# Reading a minibinder's interface with a DUF4825 protein

The starting design is a 67-residue minibinder that lays its third strand alongside a strand of its target, a DUF4825 domain-containing protein from Eubacteriales.

Target sequence: MRKIYVMAVLAVMMILSSSGCNTQQMPPEKPQDFAFILKYGIGAHNELNTIEGTFTKDLILAGTTTIPLELSNDELNKIYNEMCKINITLYPEEYKPDNDSVVQRWVTPCETYELWITYNGKQQQIVWIDSSLSEKTEAKNLRNLINLITSTIESKEEVKKLPDPKGGYL

Starting design: QLLPNISERFKGPVRVRYEYRDDDKIIEGEVDLDPEDLDEFLEKLFDFVYSPKPPNSRLVIEVEEIN

Structure prediction before any mutation:
């Protein structure tokens, strides 16, 4: 029953926010509806979903595995404060920091990030294929936020017990 | 296919620098190419460097127009 309500609320928020409303400032205190979904890794196959309370680990050739995982209120506050600190609302939906650079750089394989955020009735999505290894301040700030989230996930004993991936990406 | 269409970004000759790295070795080089040759060079570079692939392998490519 609770999952049905969460899924319905998400669907409504996504429909409403598809009209392109962005650039609102986040409130200084974390609102009650703050939640996020982070996909990361090569091909964005790892996922933390704070709405459903799940973590999915990419095991590459062994497929994926999903476990229940909840972040504490203190962990959620720290992540929210980092989002405010880096002005996350200024990042575009498709983030390409080095698109106009004189030197074009590509790394393969590369990290891919997808971040969905809900706060105060608003929604934002950021998709970033980090193939340029950008050293711009905004890119470093976004990596620092993602590293805060992923290091929090990896500190959990239930995550440490998950199998190691088999194989690798090209 | 993980890379954008690189050759469309350049009108004149380019310099390509590359570095392949894994836990055991680093292979690097530099070549000057006309833009029409760039896609073929990169395809061959990917085929060579990534077959077979140890874990933690990584290829970095940088492309810049020559003035």
């Amino acid at each position: 029953m609770r999952k049905i309500y969460v899924m319905a609320v998400l669907a409504v928020m996504m429909i409403l926010s598809s009209s392109g409303c962005n650039t609102q400032q986040m409130p200084p205190e974390k609102p009650q509806d703050f939640a996020f979904i982070l996909k990361y890794g090569i091909g964005a196959h790892n996922e933390l979903n704070t709405i459903e309370g799940t973590f999915t680990k990419d095991l590459i050739l062994a497929g994926t595995t999903t476990i229940p995982l909840e972040l504490s209120n203190d962990e959620l506050n720290k992540i929210y404060n980092e989002m405010c600190k880096i002005n996350i609302t200024l990042y575009p939906e498709e983030y390409k920091p080095d698109n106009d650079s004189v030197v074009q750089r590509w790394v393969t394989p590369c990290e891919t990030y997808e971040l969905w955020i809900t706060y105060n009735g608003k929604q934002q999505q950021i998709v970033w294929i980090d193939s340029s290894l950008s050293e711009k301040t905004e890119a470093k700030n976004l990596r620092n936020l993602i590293n805060l989230i992923t290091s929090t996930i990896e500190s959990k004993e239930e995550v440490k017990k998950l199998p190691d991936p088999k194989g690798g990406y090209l | 296919q993980l890379l954008p269409n690189i050759s469309e970004r350049f009108k004149g000759p380019v310099r390509v620098r590359y570095e392949y790295r894994d836990d055991d070795k680093i292979i690097e080089g530099e070549v000057d190419l006309d833009p029409e040759d760039l896609d073929e060079f990169l395809e061959k570079l990917f085929d060579f460097v990534y077959s077979p692939k140890p874990p933690n392998s990584r290829l970095v490519i940088e492309v810049e127009e020559i003035n």

Throughout, residues numbered 99 or higher belong to the target, and the others to the binder. Binder residues L59, I61 and V63 form backbone hydrogen bonds with target residues T108, W106 and Q104. Between them, V60 and E62 lie against R105, with E62 forming a salt bridge. The binder's N-terminal loop reaches N99, Q104 and W106, while Y50 and K53 meet L170.

Every structure and binding outcome here is computed by a model, and none is measured. Each mutant is made from the incumbent, the best design so far, and compared with it.

## 1. R9Y, D24L, I61V

Loop residue R9 hydrogen-bonds to N99 and rests on Q104, I61 pairs with W106, and loop residue D24 has no stable target contact. What verdict would you give these changes?

Result: Unfavourable; predicted binding goes down, and the starting design stays. V61 keeps the pairing. Y9 still bonds to N99 but loses the N99 backbone bond and Q104 contact, which may explain the drop.

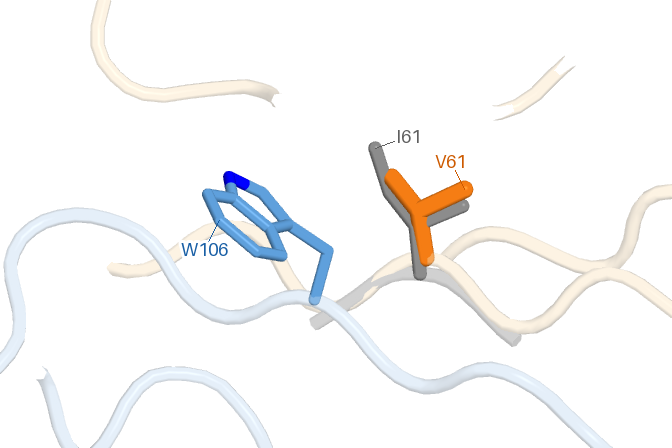
I61V beside target W106, with the old side chain gray, the new one orange and the target blue. Throughout, dashed lines are the polar contacts of just the one model drawn; some don't hold up in repeat predictions, and the text doesn't count them.

## 2. F46I, Y50M, E62R

In the helix, F46 has no lasting contact and Y50 touches L170. On the strand, E62 meets V103 and R105. Do these changes sacrifice binding strength?

Result: Yes, predicted strength falls sharply. The mutant cannot be placed reliably on the target. Repulsion between R62 and R105 is a plausible contributor.

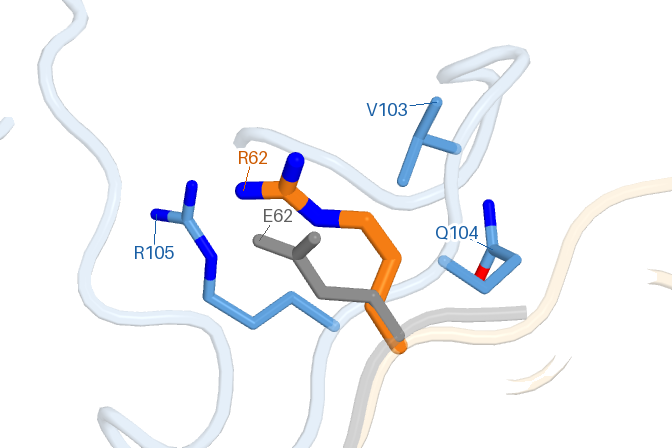
E62R near target V103, Q104 and R105, with the mutant laid onto the incumbent's pose.

## 3. I6V, R9F, V63I

Loop residue I6 and strand residue V63 both touch W106, while R9 bonds to N99. Should this combination be avoided?

Result: Yes, modelled binding drops. V6 and I63 keep their predecessors' contacts, and V49 replaces Y50 against L170. F9 only grazes N99, so losing a side chain that can hydrogen-bond may be the cost.

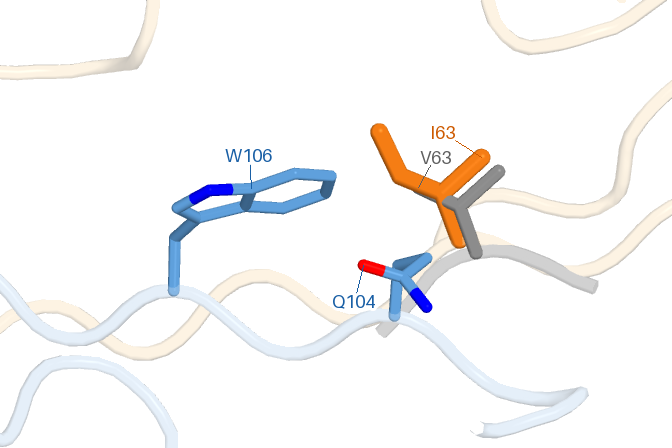
V63I with target Q104 and W106.

## 4. L2E, R9Q

In the N-terminal loop, L2 brushes T108 and R9 engages N99 and Q104. Imagine the incumbent with only these changes: how would its affinity compare?

Result: Predicted affinity is lower. E2 makes no stable contact, Q9 only skims Q104, and L3 leaves W106. A new hydrogen bond from Q1 to T108 apparently cannot make up for the loosened loop.

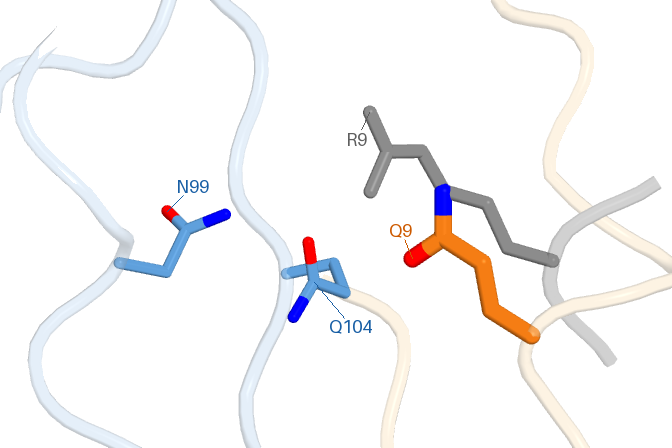
R9Q with target N99 and Q104.

## 5. I6L, L59N, E62W

I6 touches W106, L59 pairs with and leans on T108, and E62 bridges to R105. What is your verdict?

Result: Strongly unfavourable; computed binding goes far down. No dependable bound arrangement emerges. Tryptophan cannot supply the salt bridge and asparagine offers less nonpolar surface than leucine; either could matter.

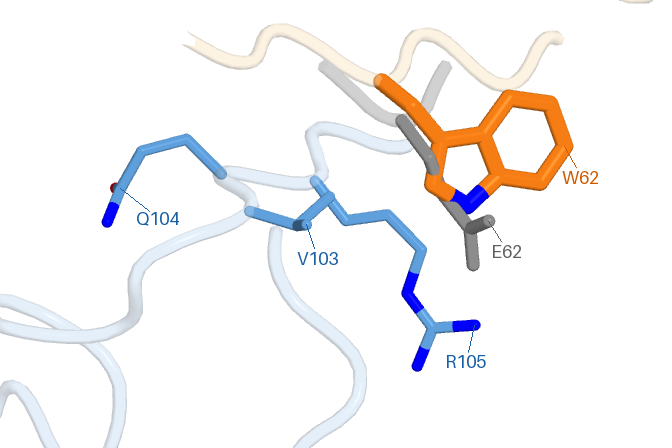
E62W with target V103, Q104 and R105.

## 6. R58E, L59F, E62R, E64S

Along the third strand, R58 touches V107, L59 meets T108, E62 bridges to R105, and E64 lies against V102 and V103. Is binding strength sacrificed?

Result: Yes, much of the predicted strength is lost. The binder's placement becomes uncertain. This mutant shares E62R with mutant 2, again suggesting a charge mismatch, though the other changes may contribute.

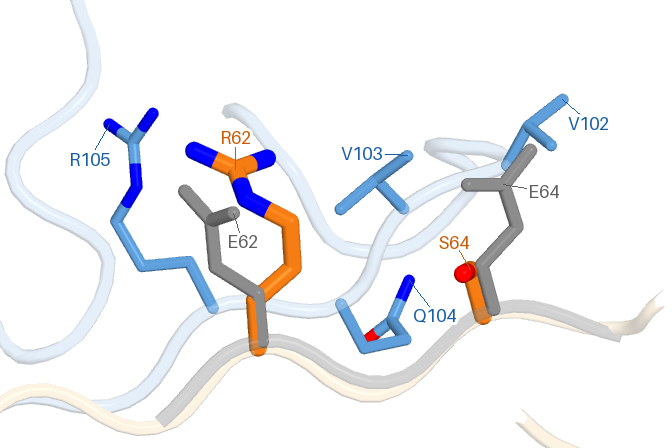
E62R and E64S near target V102 through R105, overlaid on the incumbent's pose.

## 7. R58K, E62Q, E64D

R58 rests on V107, E62 on V103 and R105, and E64 on V102 and V103. Each receives a close chemical relative. Should these changes be avoided?

Result: Yes, expected binding drops steeply, with no reliable fit to inspect. Glutamine has roughly glutamate's shape without its charge, hinting that charge matters at position 62.

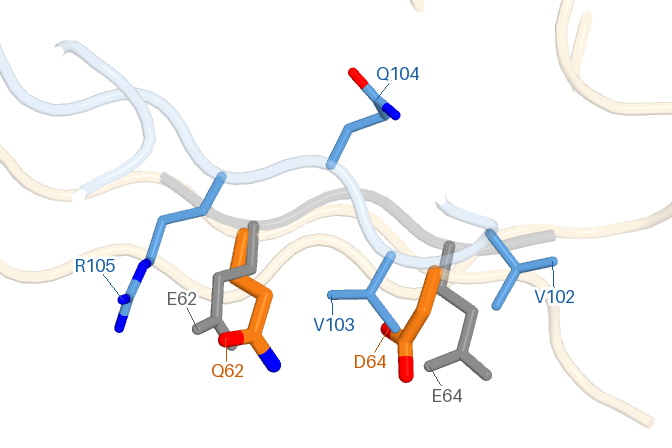
E62Q and E64D with target V102 through R105.

## 8. R9M, F46R, S57D

R9 bonds to N99, F46 has no regular target partner, and loop residue S57 grazes P109. How would this mutant's affinity compare?

Result: Modelled affinity is lower. M9 touches Q104, R46 brushes L170, D57 brushes T108 and P109, and P55 gains contact with Y169. Losing the N99 hydrogen bonds and the E62 salt bridge probably outweighs these additions.

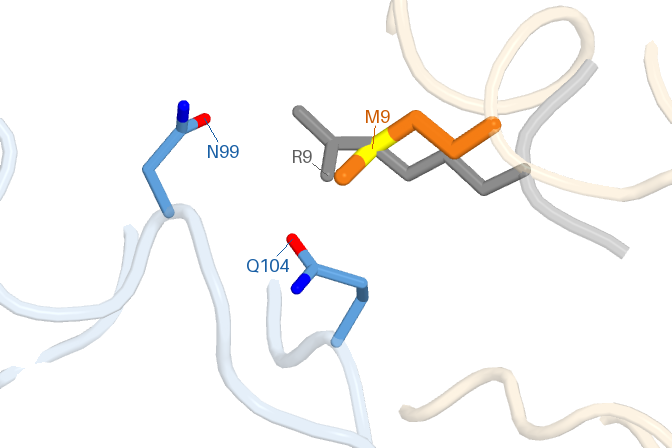
R9M with target N99 and Q104.

## 9. F46I, V60A

Strand residue V60 lies across R105 and V107, whereas helix residue F46 lacks a stable contact. How would you judge this pair?

Result: Unfavourable; predicted binding goes down. I46 gains no contact, A60 only skims W106 and V107, and I6 leaves W106. Alanine may be too small to cover the surface that valine does.

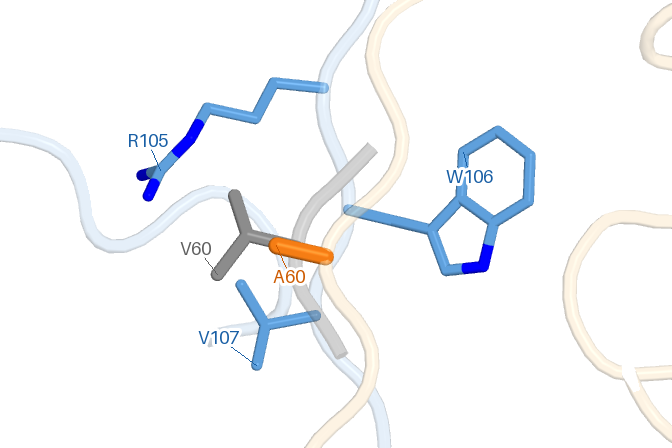
V60A with target R105, W106 and V107.

## 10. K53I, S57T, R58S, L59I

Loop residues K53 and S57 touch L170 and, faintly, P109. R58 and L59 meet V107 and T108. Do these changes cost binding strength?

Result: Yes, computed strength falls. I53 and I59 preserve their contacts, while T57 and S58 touch the target only lightly. Position 58 loses V107 and V60 loses R105, suggesting poorer packing along the strand.

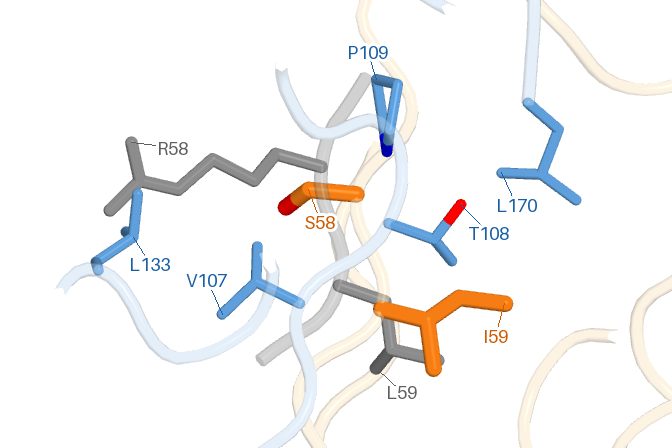
L59I and R58S with target residues including V107, T108 and P109.

## 11. S57Q, V60R, E62L, E64Y

S57 grazes P109, V60 and E62 flank R105, and E64 touches V102 and V103. Should this set be avoided?

Result: Yes, predicted binding drops severely, and the binder finds no convincing placement. Removing a negative charge while adding a positive one beside R105 is a likely cause.

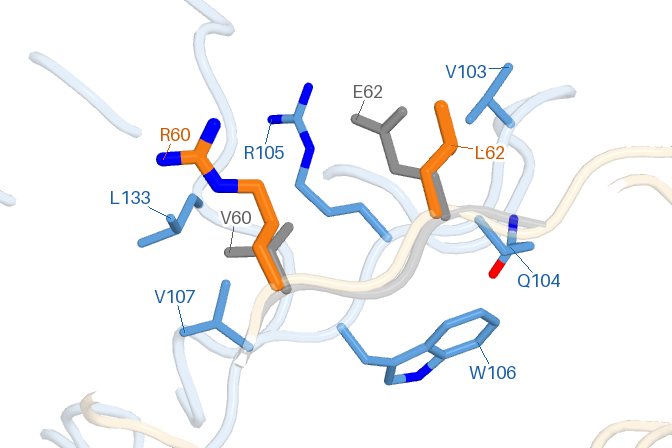
E62L and V60R near target V103 through V107, overlaid on the incumbent's pose.

## 12. L3S, P4M, E62D, E64D

Loop residue L3 touches W106, and P4 has no stable contact. E62 bridges to R105, and both it and E64 meet V103. Would affinity be higher, lower or comparable?

Result: Expected affinity is far lower, and the bound geometry is unresolved. Aspartate keeps the charge but shortens the reach, so side-chain length may matter too, although losing L3 could also hurt.

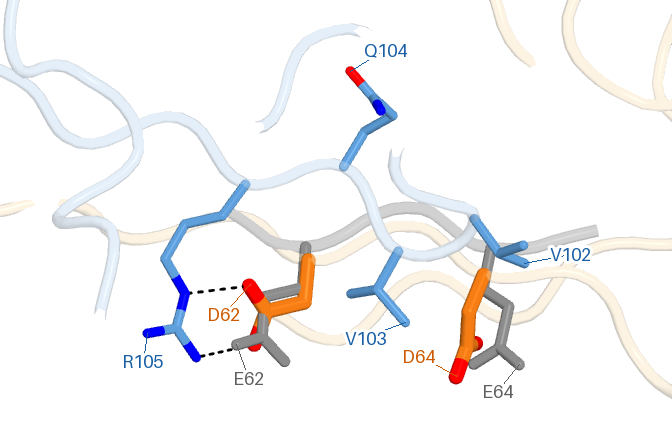
E62D and E64D with target V102 through R105.

## 13. R58Q, E62L

R58 lies on V107, and E62 lies on V103 while bridging to R105. What verdict would you give?

Result: Strongly unfavourable; modelled binding plunges, leaving no trustworthy complex. Leucine can offer packing but no salt bridge. Every large loss so far includes a change at E62, though never alone.

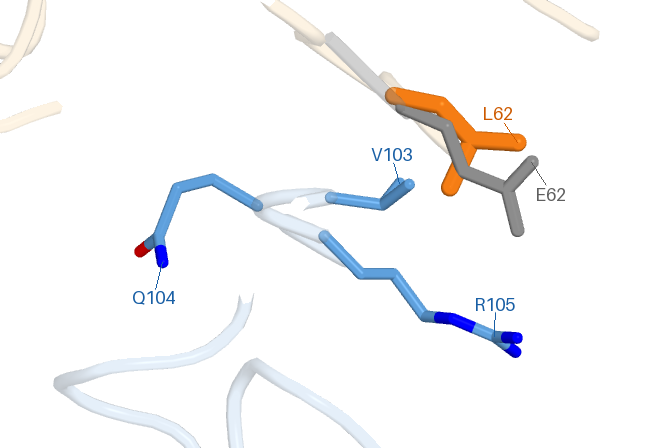
E62L with target V103, Q104 and R105.

## 14. L3F, R9N, F10I, L59I

L3 touches W106, R9 bonds to N99 and joins its loop neighbour F10 against Q104, and L59 pairs with T108. Is strength sacrificed here?

Result: Yes, predicted strength declines. F3 and I59 keep their contacts, but N9 and I10 disengage, and Y50 leaves L170. Uncovering N99 and Q104 plausibly contributes.

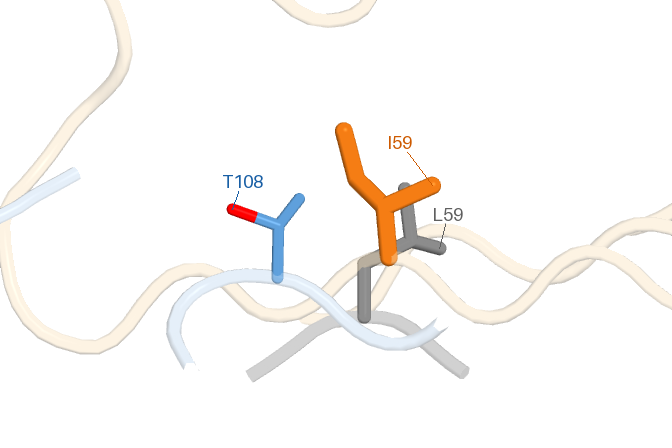
L59I with target T108.

## 15. I6A, R9Y, K11S, I61V

I6 touches W106, R9 engages N99 and Q104, and I61 pairs with W106. Loop residue K11 has no stable contact. Should these changes be avoided?

Result: No, they boost predicted binding, and this mutant becomes the incumbent. A6 and V61 keep their contacts, and S11 makes none. Y9 bonds to N99 and now packs against N99, Q104 and W106.

R9Y and I61V also appear in mutant 1, which fares worse, so context matters. The smaller A6 may make room for the tyrosine ring, but adding K11S or omitting D24L could also explain the difference.

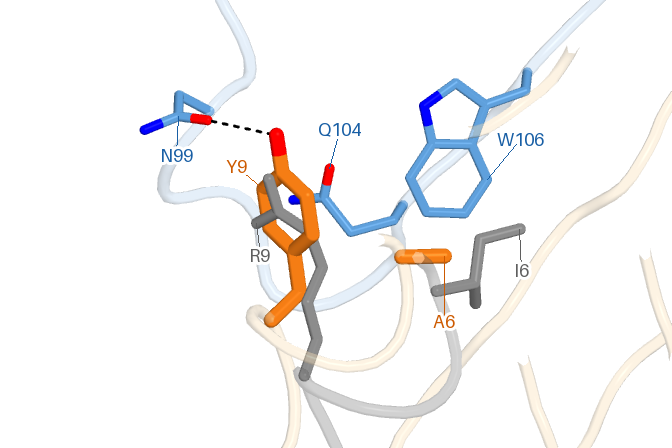
R9Y and I6A with target N99, Q104 and W106.

## 16. Y9P, R58H, V61T, E64I

In the new incumbent, Y9 spans N99, Q104 and W106, R58 touches V107, V61 pairs with W106, and E64 touches V103. How would this mutant's affinity compare?

Result: Computed affinity is far lower, with no reliable placement despite the retained E62. Proline removes the aromatic ring and restricts the loop, which may compound the strand changes.

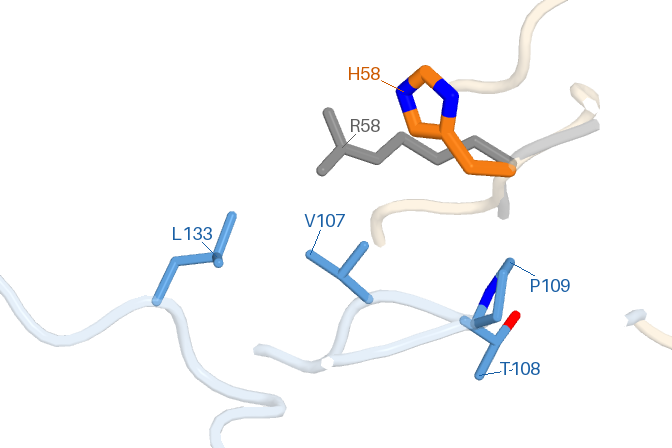
R58H with target V107, T108, P109 and L133.

## 17. Y9L, Y50S, V61K, E62A

Y9 and V61 both meet W106, and E62 bridges to R105. Y50 now bonds to the T108 backbone and touches T108 and L170. What is your verdict?

Result: Strongly unfavourable; predicted binding goes far down, and no clear complex emerges. Losing both tyrosines and the salt bridge, while putting a charge at position 61, probably disrupts several parts of the interface.

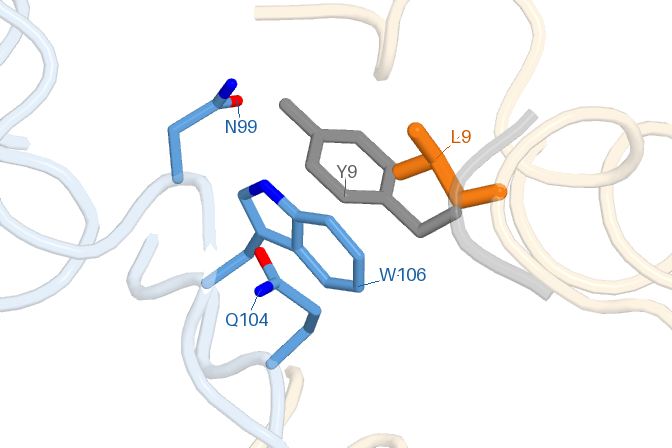
Y9L near target N99, Q104 and W106, overlaid on the incumbent's pose.

## 18. Q1S, L3P, Y20F

L3 rests on W106. Neither the terminal Q1 nor Y20, in the first strand, has a lasting target contact. Do these changes sacrifice strength?

Result: No, modelled strength improves, and the changes carry forward. The S1 backbone bonds to T108 and P3 keeps the W106 contact, although Y9 loses its packing against N99. Proline may steady the loop, but its effect is not isolated.

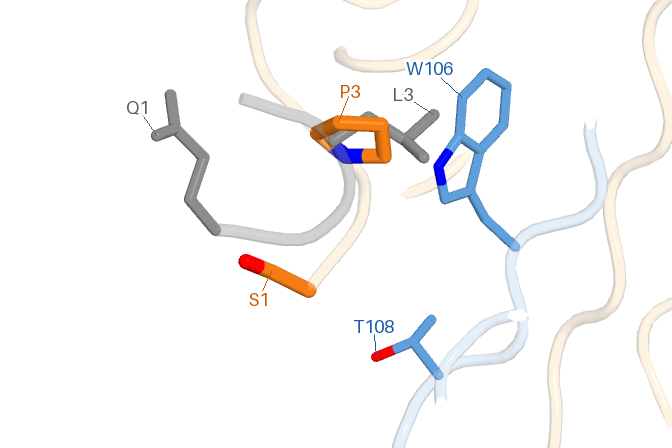
L3P and Q1S with target W106 and T108.

## 19. P52L, K53A

Helix residue P52 has no stable target contact, and neighbouring K53 now only grazes L170. Should this pair be avoided?

Result: No, it boosts expected binding and gives a new incumbent. A53 settles against L170, while L52 stays out of contact. A small nonpolar side chain may suit L170 better than lysine, and replacing proline may ease the helix end.

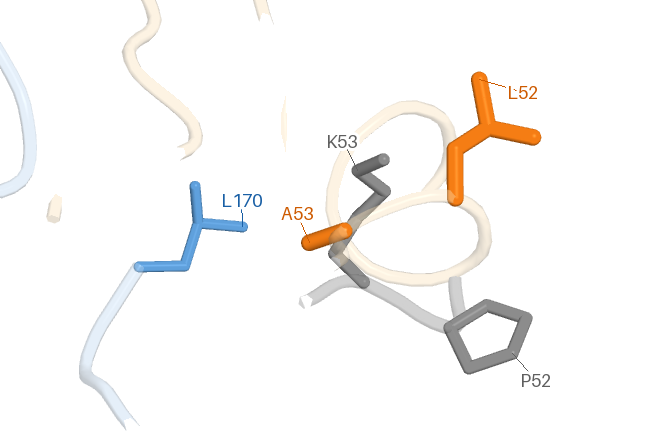
K53A and P52L near target L170, with the previous binder laid onto the new pose.

## What this target wants from a binder

Mutant 19 is the best design overall, with a confidently modelled interface and far better predicted binding than the start. It carries Q1S, L3P, I6A, R9Y, K11S, Y20F, P52L, K53A and I61V.

Final design: SLPPNASEYFSGPVRVRYEFRDDDKIIEGEVDLDPEDLDEFLEKLFDFVYSLAPPNSRLVVEVEEIN

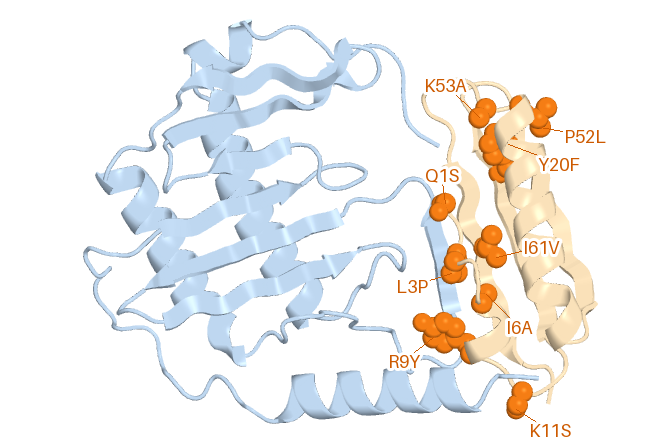
The final complex, with the target pale blue, the binder pale orange and side chains that differ from the start as orange spheres.

The predictions favour a binder strand whose positions 59, 61 and 63 carry nonpolar side chains and pair through their backbones with target T108, W106 and Q104. They favour keeping R58 and V60 against V107, E64 against V103, and especially E62 against R105. Every mutant that replaces E62, even with glutamine or aspartate, fares far worse, though each carries other changes.

In the N-terminal loop, the favoured arrangement gathers P3, a small A6 and Y9 around target W106. Y9 also hydrogen-bonds to N99, F10 covers Q104, and S1 and L2 meet T108. The tyrosine's predicted gain appears only as part of a combination. From the helix and the loop after it, F46, Y50 and A53 give target L170 aromatic and small nonpolar partners.

The predictions argue against placing positive charge beside target R105, trimming binder positions 58 or 60 to very small side chains, and making loop changes that give up N99 and Q104.